Biochemist: What surface does this antibody Fv cover on the putative lipoprotein MAH_0816 from Mycobacterium avium subsp. hominissuis?

The target is: CSSRSASAVSSTATVTVDGKDSTMHIVKCTQLEWYRMINIGSDFAGAKIVIDQRAHPVTAESVRIQNLNGFTGMYSRGGDGNADLRLSGDKFTITGTAHGYKADKPGDAATATFKIVTAC

The starting binder is: VH: QVQLVQSGAEVKKPGASVKVSCKASGYTFTESVHNWVRQAPGQGLEWMGWIFPDFEMINYAQKVQGRVTMTADTSTSTAYMDLRSLRSDDTAVYYCARTYIVDGSSPISVWGQGTTVTVSS VL: DIVMTQTPLSLSVTPGQPASISCKSSQSLLDSNGNNYLYWYLQKPGQPPQLLIYKASNRASGVPDRFSGSGSGTDFTLKISRVEAEDVGIYYCMQAGYKEHTFGQGTKVEIK

A model of the two together, with the target as the first chain:
Amino acid sequence: CSSRSASAVSSTATVTVDGKDSTMHIVKCTQLEWYRMINIGSDFAGAKIVIDQRAHPVTAESVRIQNLNGFTGMYSRGGDGNADLRLSGDKFTITGTAHGYKADKPGDAATATFKIVTAC
Amino acid sequence: QVQLVQSGAEVKKPGASVKVSCKASGYTFTESVHNWVRQAPGQGLEWMGWIFPDFEMINYAQKVQGRVTMTADTSTSTAYMDLRSLRSDDTAVYYCARTYIVDGSSPISVWGQGTTVTVSS
Amino acid sequence: DIVMTQTPLSLSVTPGQPASISCKSSQSLLDSNGNNYLYWYLQKPGQPPQLLIYKASNRASGVPDRFSGSGSGTDFTLKISRVEAEDVGIYYCMQAGYKEHTFGQGTKVEIK
């Protein structure tokens, strides 16, 4: 049985922000219609990804980063920044840029690059 | 036991607002999508929108966009639907309902008992 | 807006006989992965709706096997092989293949 239910399989994710890697051991996957929702890490430090599986090609609808390498911010499709999604088997690789702020200067706008490698 | 318990019936005049609450128990509130669906007397079901607290996402039906606000209080596991500028055709039973993941599908599957809102002059 | 059209709007059925309800969508609910985002609900008198069928043809947990769903794209059917007294109520199809979810008008099923 290879069906993957939402929140069913825990796995390891790597989130790289501005070249600094964070390895996360909590990955929760859920499905909302054609959206694949991936919650990595914790509310304190982690990432949240919404994937539009109906899009052609499959694309990231949004990427939210919370407190990784001092950066908090997001990318949304149609907004500033970008995201590229590659799918290889059950592995998602999402790369792009997000807009937000750095912890040491929260009043100043910042941009960060990201790379997220995860599986459900 | 999974349960959604809604606030009591409301009677309002046109132009007022109503805020219906939906208290969840038996599951992790923030990890679920909560829908609002209404049903006017003798009429069918009308989807109003959903909120997904964990992802800070909200989706409103176009017909009610601009008049509705859906919020969630994670400390009390309670979803809210606030409908403003009420009209007589907003008279309905308002349901909250949880989306649950089954075999890669996310059907609306657990419903609250409903809240009757009557708008009359 | 995606319009969901149910026929008939009312059925009167002798206990033990079959019933069939059609649901037509103004746009296809079939995605490139082969999923049909069509759902069936039953609202019994005085109760909130309950899920019967998800993704066109899959029975929800606890739903008797006399209920079956079929169809693809724009045309869907709910069948009840033998109607029982507990099956009375209003049946709704619902699409979730687009950002706005829409219900059909409902089909009232009664025992005659």

Structural biologist: It covers several strands and adjoining loops. The heavy chain, HC, lies on a hydrophobic patch of target L32, M37 and V50 and forms salt bridges with target K28, K48 and R64. The light chain, LC, meets target E33, W34 and R54. Numbering runs sequentially along each chain. All structures and binding outcomes here are computed, and none is measured.

Biochemist: What affinity change is expected for the variant with HC V102->T and LC Y37->F?

Structural biologist: An increase, so both replacements carry forward. In CDR-H3, HC T102 grazes target A6, S7 and T30, where valine has no steady contact. In CDR-L1, LC F37 lacks tyrosine's hydroxyl and stays against target E33 but leaves W34 and R54. HC W50 gains a hydrogen bond to target E33, while HC D54 and HC S106 lose hydrogen bonds. These mixed changes don't clearly explain the gain.

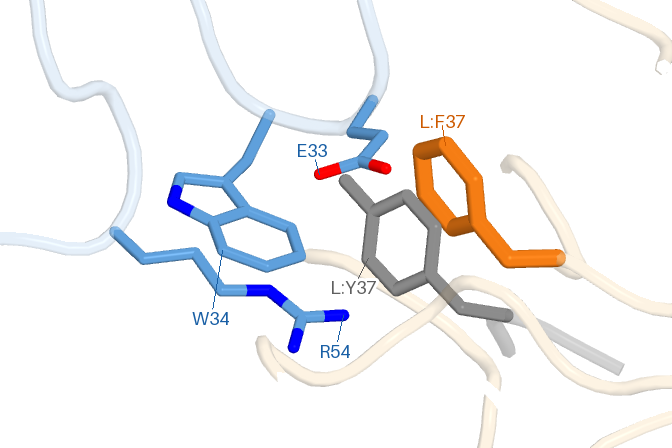
LC Y37->F beside target E33, W34 and R54, with the old side chain gray, the new one orange and target residues blue. Only one of the repeated predictions is pictured each time, with dashes for its possible hydrogen bonds; the text counts only contacts that most of the models share.

Biochemist: Would HC P107->Y, LC K99->Y and LC H101->Y compromise the binder's hold?

Structural biologist: Unlikely; the predicted hold tightens greatly, making this the best design so far. In CDR-L3, LC Y99 rests against target W34, which lysine only brushes. LC Y101 keeps histidine's hydrogen bond to target E33 and adds packing. HC Y107 makes no lasting contact, but its loop gains backbone hydrogen bonds, from HC T102 to target Q31 and HC D103 to target R36. Broader aromatic contact and a better seated CDR-H3 may both contribute.

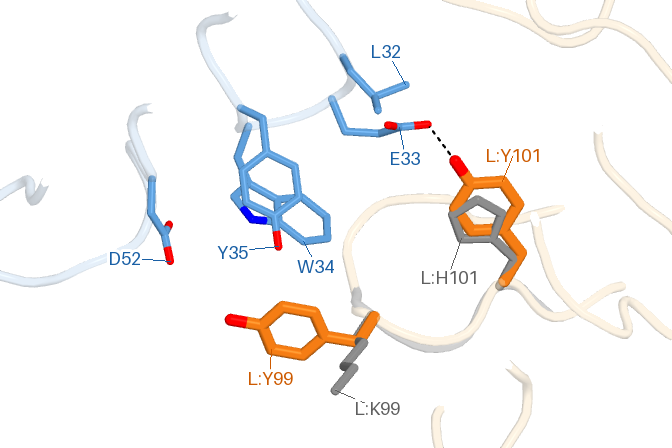
LC H101->Y and LC K99->Y near target E33, W34 and D52.

Biochemist: Rate HC T99->F, LC A96->Y and LC Y99->D as positive, negative or null for affinity.

Structural biologist: Strongly negative, by prediction. This variant has no reliable bound position, so its contacts are unknown. Large rings may not fit where HC T99 skims target L32 and LC A96 meets target E33, and aspartate removes the ring beside target W34. Any of these could be responsible.

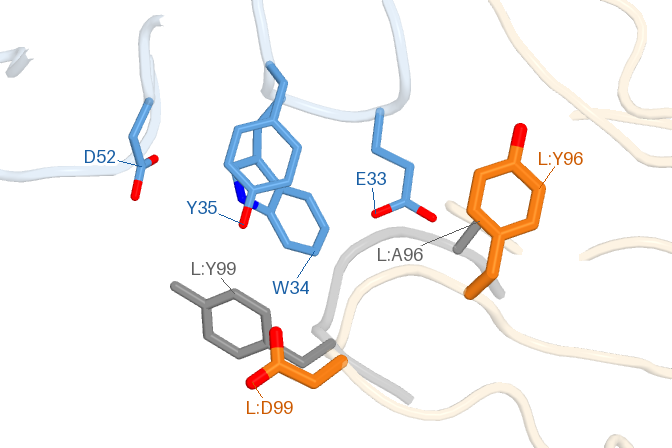
LC A96->Y and LC Y99->D with target E33, W34, Y35 and D52.

Biochemist: Is the binder worse after HC I101->S and HC D103->Q than the best design so far?

Structural biologist: No, it is predicted to bind about the same, and neither is kept. HC S101 trades packing against target T30 for a hydrogen bond to the target Q31 backbone. HC Q103 retains the backbone bond to target R36 and adds a side-chain one. Those polar gains may offset packing lost here and at HC F52 and HC M57.

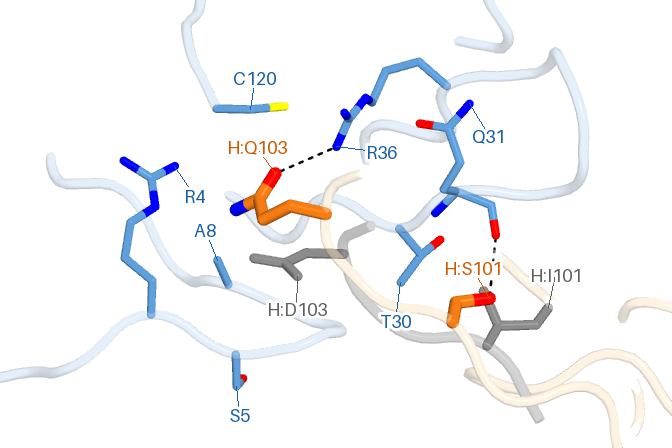
HC D103->Q and HC I101->S near target T30, Q31 and R36.

Biochemist: Is the variant with HC D103->G and LC F37->Y predicted to bind more strongly?

Structural biologist: No, it appears comparable and is set aside. Glycine preserves the bond to target R36, which runs through the binder's backbone and needs no side chain. The restored tyrosine lies against target E33 as phenylalanine does, suggesting its hydroxyl matters little here.

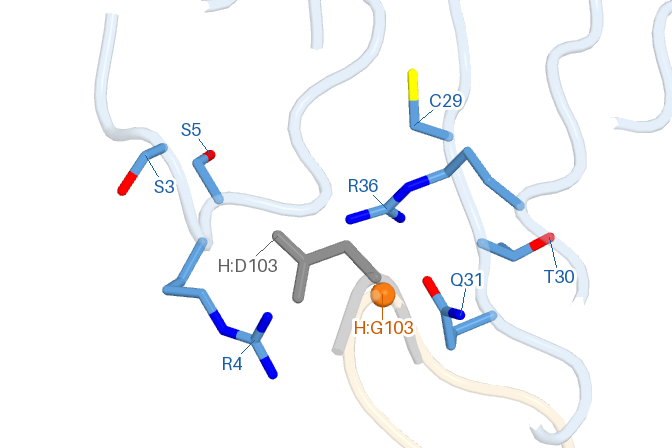
HC D103->G near target T30, Q31 and R36.

Biochemist: How would HC D54->K and HC G104->K change engagement with the target?

Structural biologist: They weaken the modelled engagement. In CDR-H2, HC D54 has a salt bridge and backbone hydrogen bond to target K48. Lysine loses both and puts like charges together, a plausible cause. HC K104, like glycine, hardly reaches target Q31. Hydrogen bonds from HC S106 to target E33 and LC G97 to target R54 also disappear.

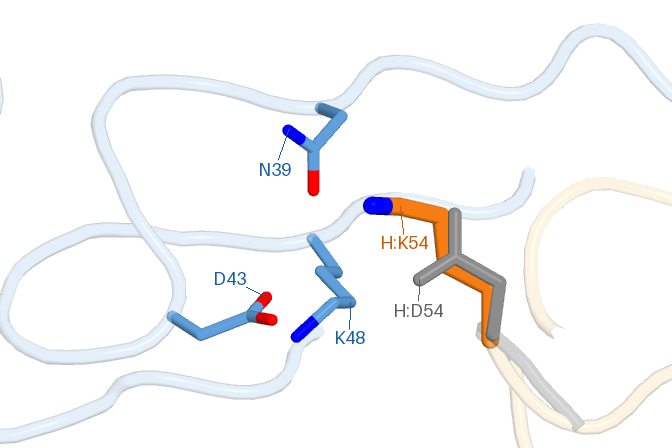
HC D54->K beside target N39, D43 and K48.

Biochemist: What affinity change is expected from HC D103->G with LC Y101->L?

Structural biologist: A decrease. Leucine's side chain cannot hydrogen-bond to target E33, and it loses tyrosine's packing too. Since glycine again holds target R36, I suspect the leucine. New contacts from HC Y100 to target R4 and S5 apparently don't compensate.

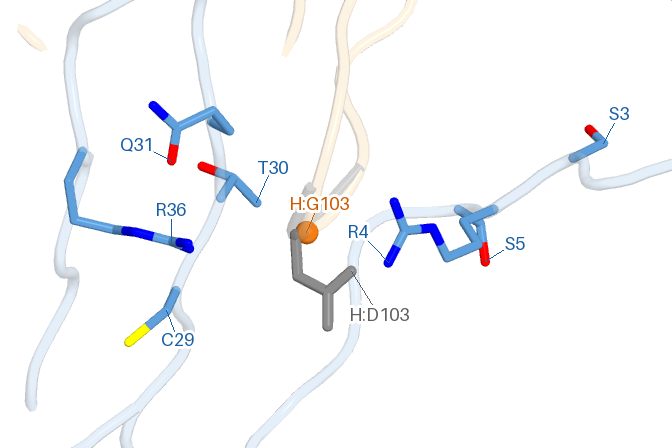
HC D103->G with target R4, S5, Q31 and R36.

Biochemist: Would HC E31->D, HC F52->V and HC T102->Q compromise the hold?

Structural biologist: Yes, the predicted hold loosens. In CDR-H1, HC D31 keeps the salt bridge to target K28. But HC V52 scarcely reaches target L32 and M37, which phenylalanine covers. HC Q102 turns to target S3, S5 and A6, and CDR-H3 loses its backbone bonds to target Q31 and R36. Either the smaller hydrophobic side chain or the disturbed loop could be costly.

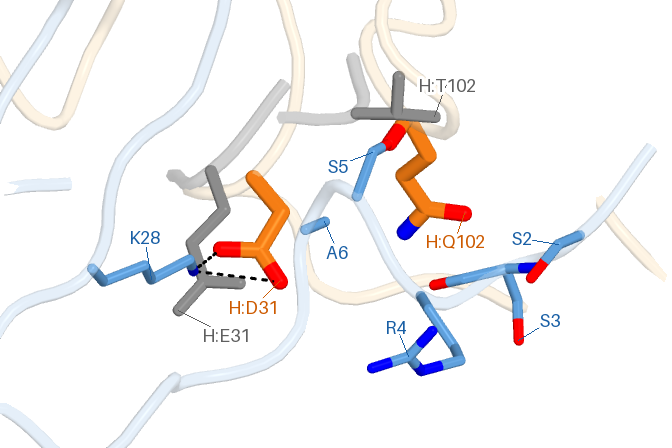
HC T102->Q and HC E31->D with target S3, S5, A6 and K28.

Biochemist: How do you rate LC Y98->W with LC Y99->I for affinity?

Structural biologist: Null, by prediction, so both tyrosines stay. Either ring at LC 98 only skirts target W34 and R54. LC I99 gives up most of the contact with target W34 at little apparent cost, so a ring there may be dispensable.

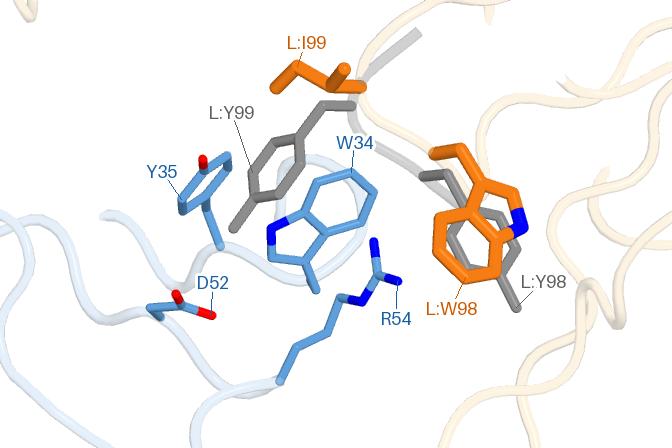
LC Y98->W and LC Y99->I near target W34, D52 and R54.

Biochemist: Is it a worse binder after HC F52->V and HC F55->N?

Structural biologist: Yes, it is predicted to bind worse. HC F55 spans target M37, I38, K48 and V50, whereas the small, polar asparagine retains only target V50. HC V52 just grazes target L32. Removing both CDR-H2 rings probably leaves the hydrophobic patch poorly covered, despite a new salt bridge from HC D103 to target R36.

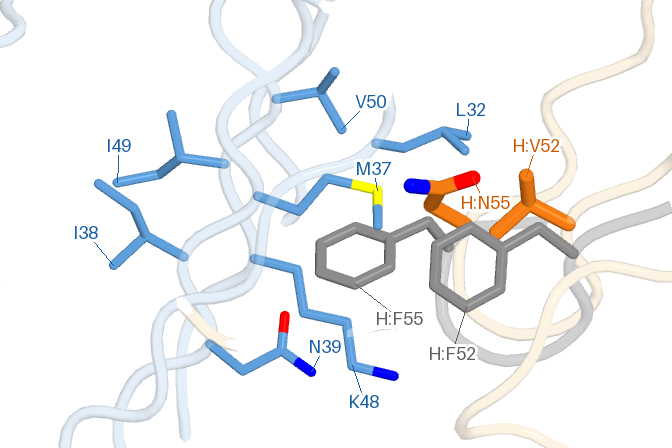
HC F55->N and HC F52->V by target L32, M37, I38, K48 and V50.

Biochemist: Is the variant with HC V33->A and HC G104->T predicted to bind more strongly?

Structural biologist: No, it appears comparable and isn't retained. The shorter alanine loses target L32, while HC I101 picks up contact there, perhaps compensating. Threonine, like glycine, only brushes target Q31.

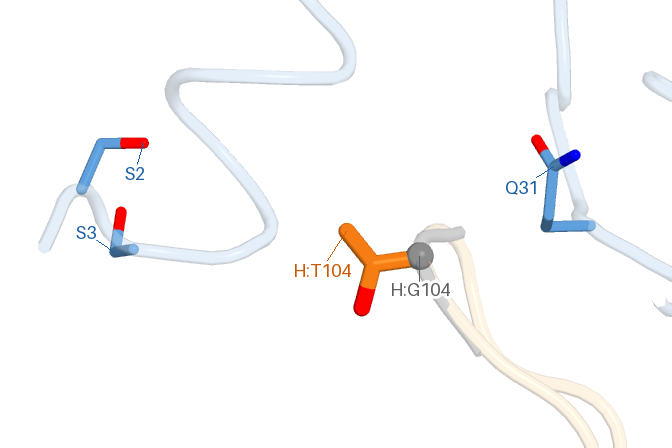
HC G104->T near target S2, S3 and Q31.

Biochemist: How would HC E56->D and HC D103->G change engagement?

Structural biologist: They probably weaken it, though the prediction is uncertain. HC D56 keeps both packing and a salt bridge with target R64, and glycine keeps the bond to target R36. The shorter acid might pair less comfortably, but the contacts don't explain a decline.

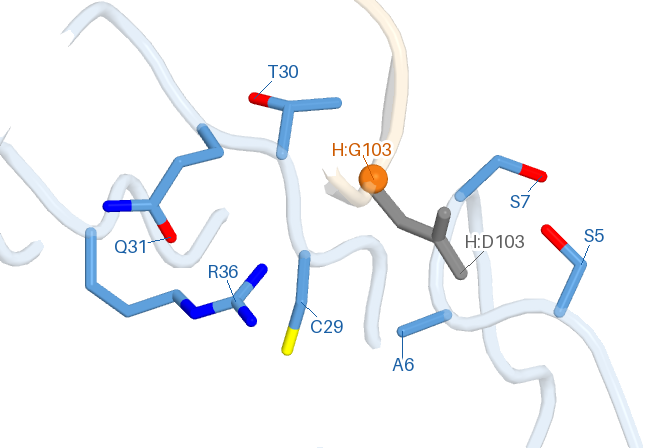
HC D103->G near target S7, Q31 and R36.

Biochemist: What affinity change is expected from HC G104->T and HC S105->D?

Structural biologist: A slight increase, making this the best design so far. Both CDR-H3 positions have only marginal contact with target Q31, before and after, so contacts offer no explanation. Threonine may restrict the loop's flexibility, but neither replacement can be credited alone.

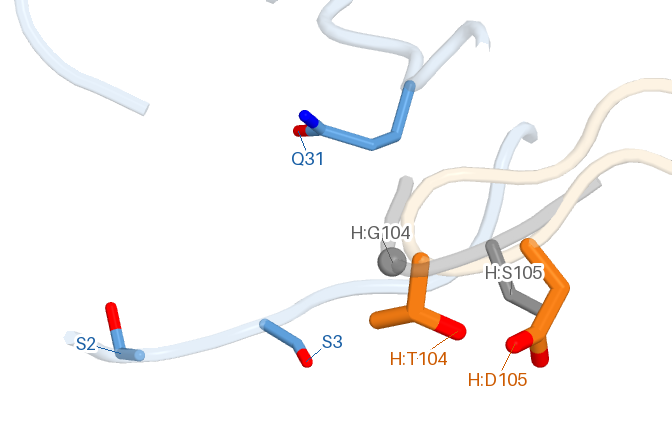
HC G104->T and HC S105->D near target S2, S3 and Q31.

Biochemist: Would HC P53->L and HC D103->G compromise the hold?

Structural biologist: Unlikely; the predicted hold stays about the same, and neither is adopted. Neither proline nor leucine at HC 53 steadily touches the target. HC G103 keeps its backbone bond to target R36 and adds one to target S7, without evident benefit.

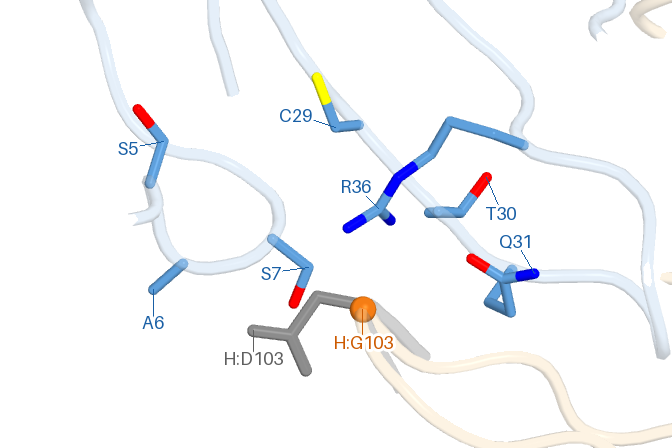
HC D103->G with target A6, S7 and R36.

Biochemist: Which design is best overall?

Structural biologist: The one carrying HC V102->T, HC G104->T, HC S105->D, HC P107->Y, LC Y37->F, LC K99->Y and LC H101->Y. It is predicted to bind far better than the start, with a confidently modelled interface.

Its sequence is: VH: QVQLVQSGAEVKKPGASVKVSCKASGYTFTESVHNWVRQAPGQGLEWMGWIFPDFEMINYAQKVQGRVTMTADTSTSTAYMDLRSLRSDDTAVYYCARTYITDTDSYISVWGQGTTVTVSS VL: DIVMTQTPLSLSVTPGQPASISCKSSQSLLDSNGNNFLYWYLQKPGQPPQLLIYKASNRASGVPDRFSGSGSGTDFTLKISRVEAEDVGIYYCMQAGYYEYTFGQGTKVEIK

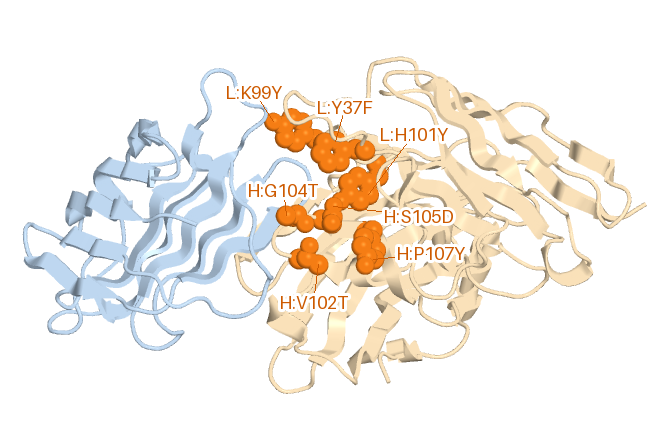
The whole final complex, with the target pale blue, the binder pale orange and side chains that differ from the start as orange spheres.

Biochemist: So what does this target want from a binder?

Structural biologist: The predictions favor aromatic rings at HC 52 and HC 55 over target L32, M37 and V50, bordered by acids: HC E31 for target K28, HC D54 for target K48, and probably glutamate rather than aspartate at HC 56 for target R64. They favor tyrosine at LC 101, both packing and hydrogen-bonding with target E33, and a CDR-H3 whose backbone meets target Q31 and R36. Threonine suits HC 102, while HC 103 tolerates several side chains. Beside target W34, LC 99 accepts tyrosine or isoleucine.

Because the replacements come in groups, these individual preferences are inferences. They argue against shrinking the CDR-H2 rings, facing target K48 with a positive charge, putting leucine at LC 101, or combining bulky rings at HC 99 and LC 96 with an acid at LC 99.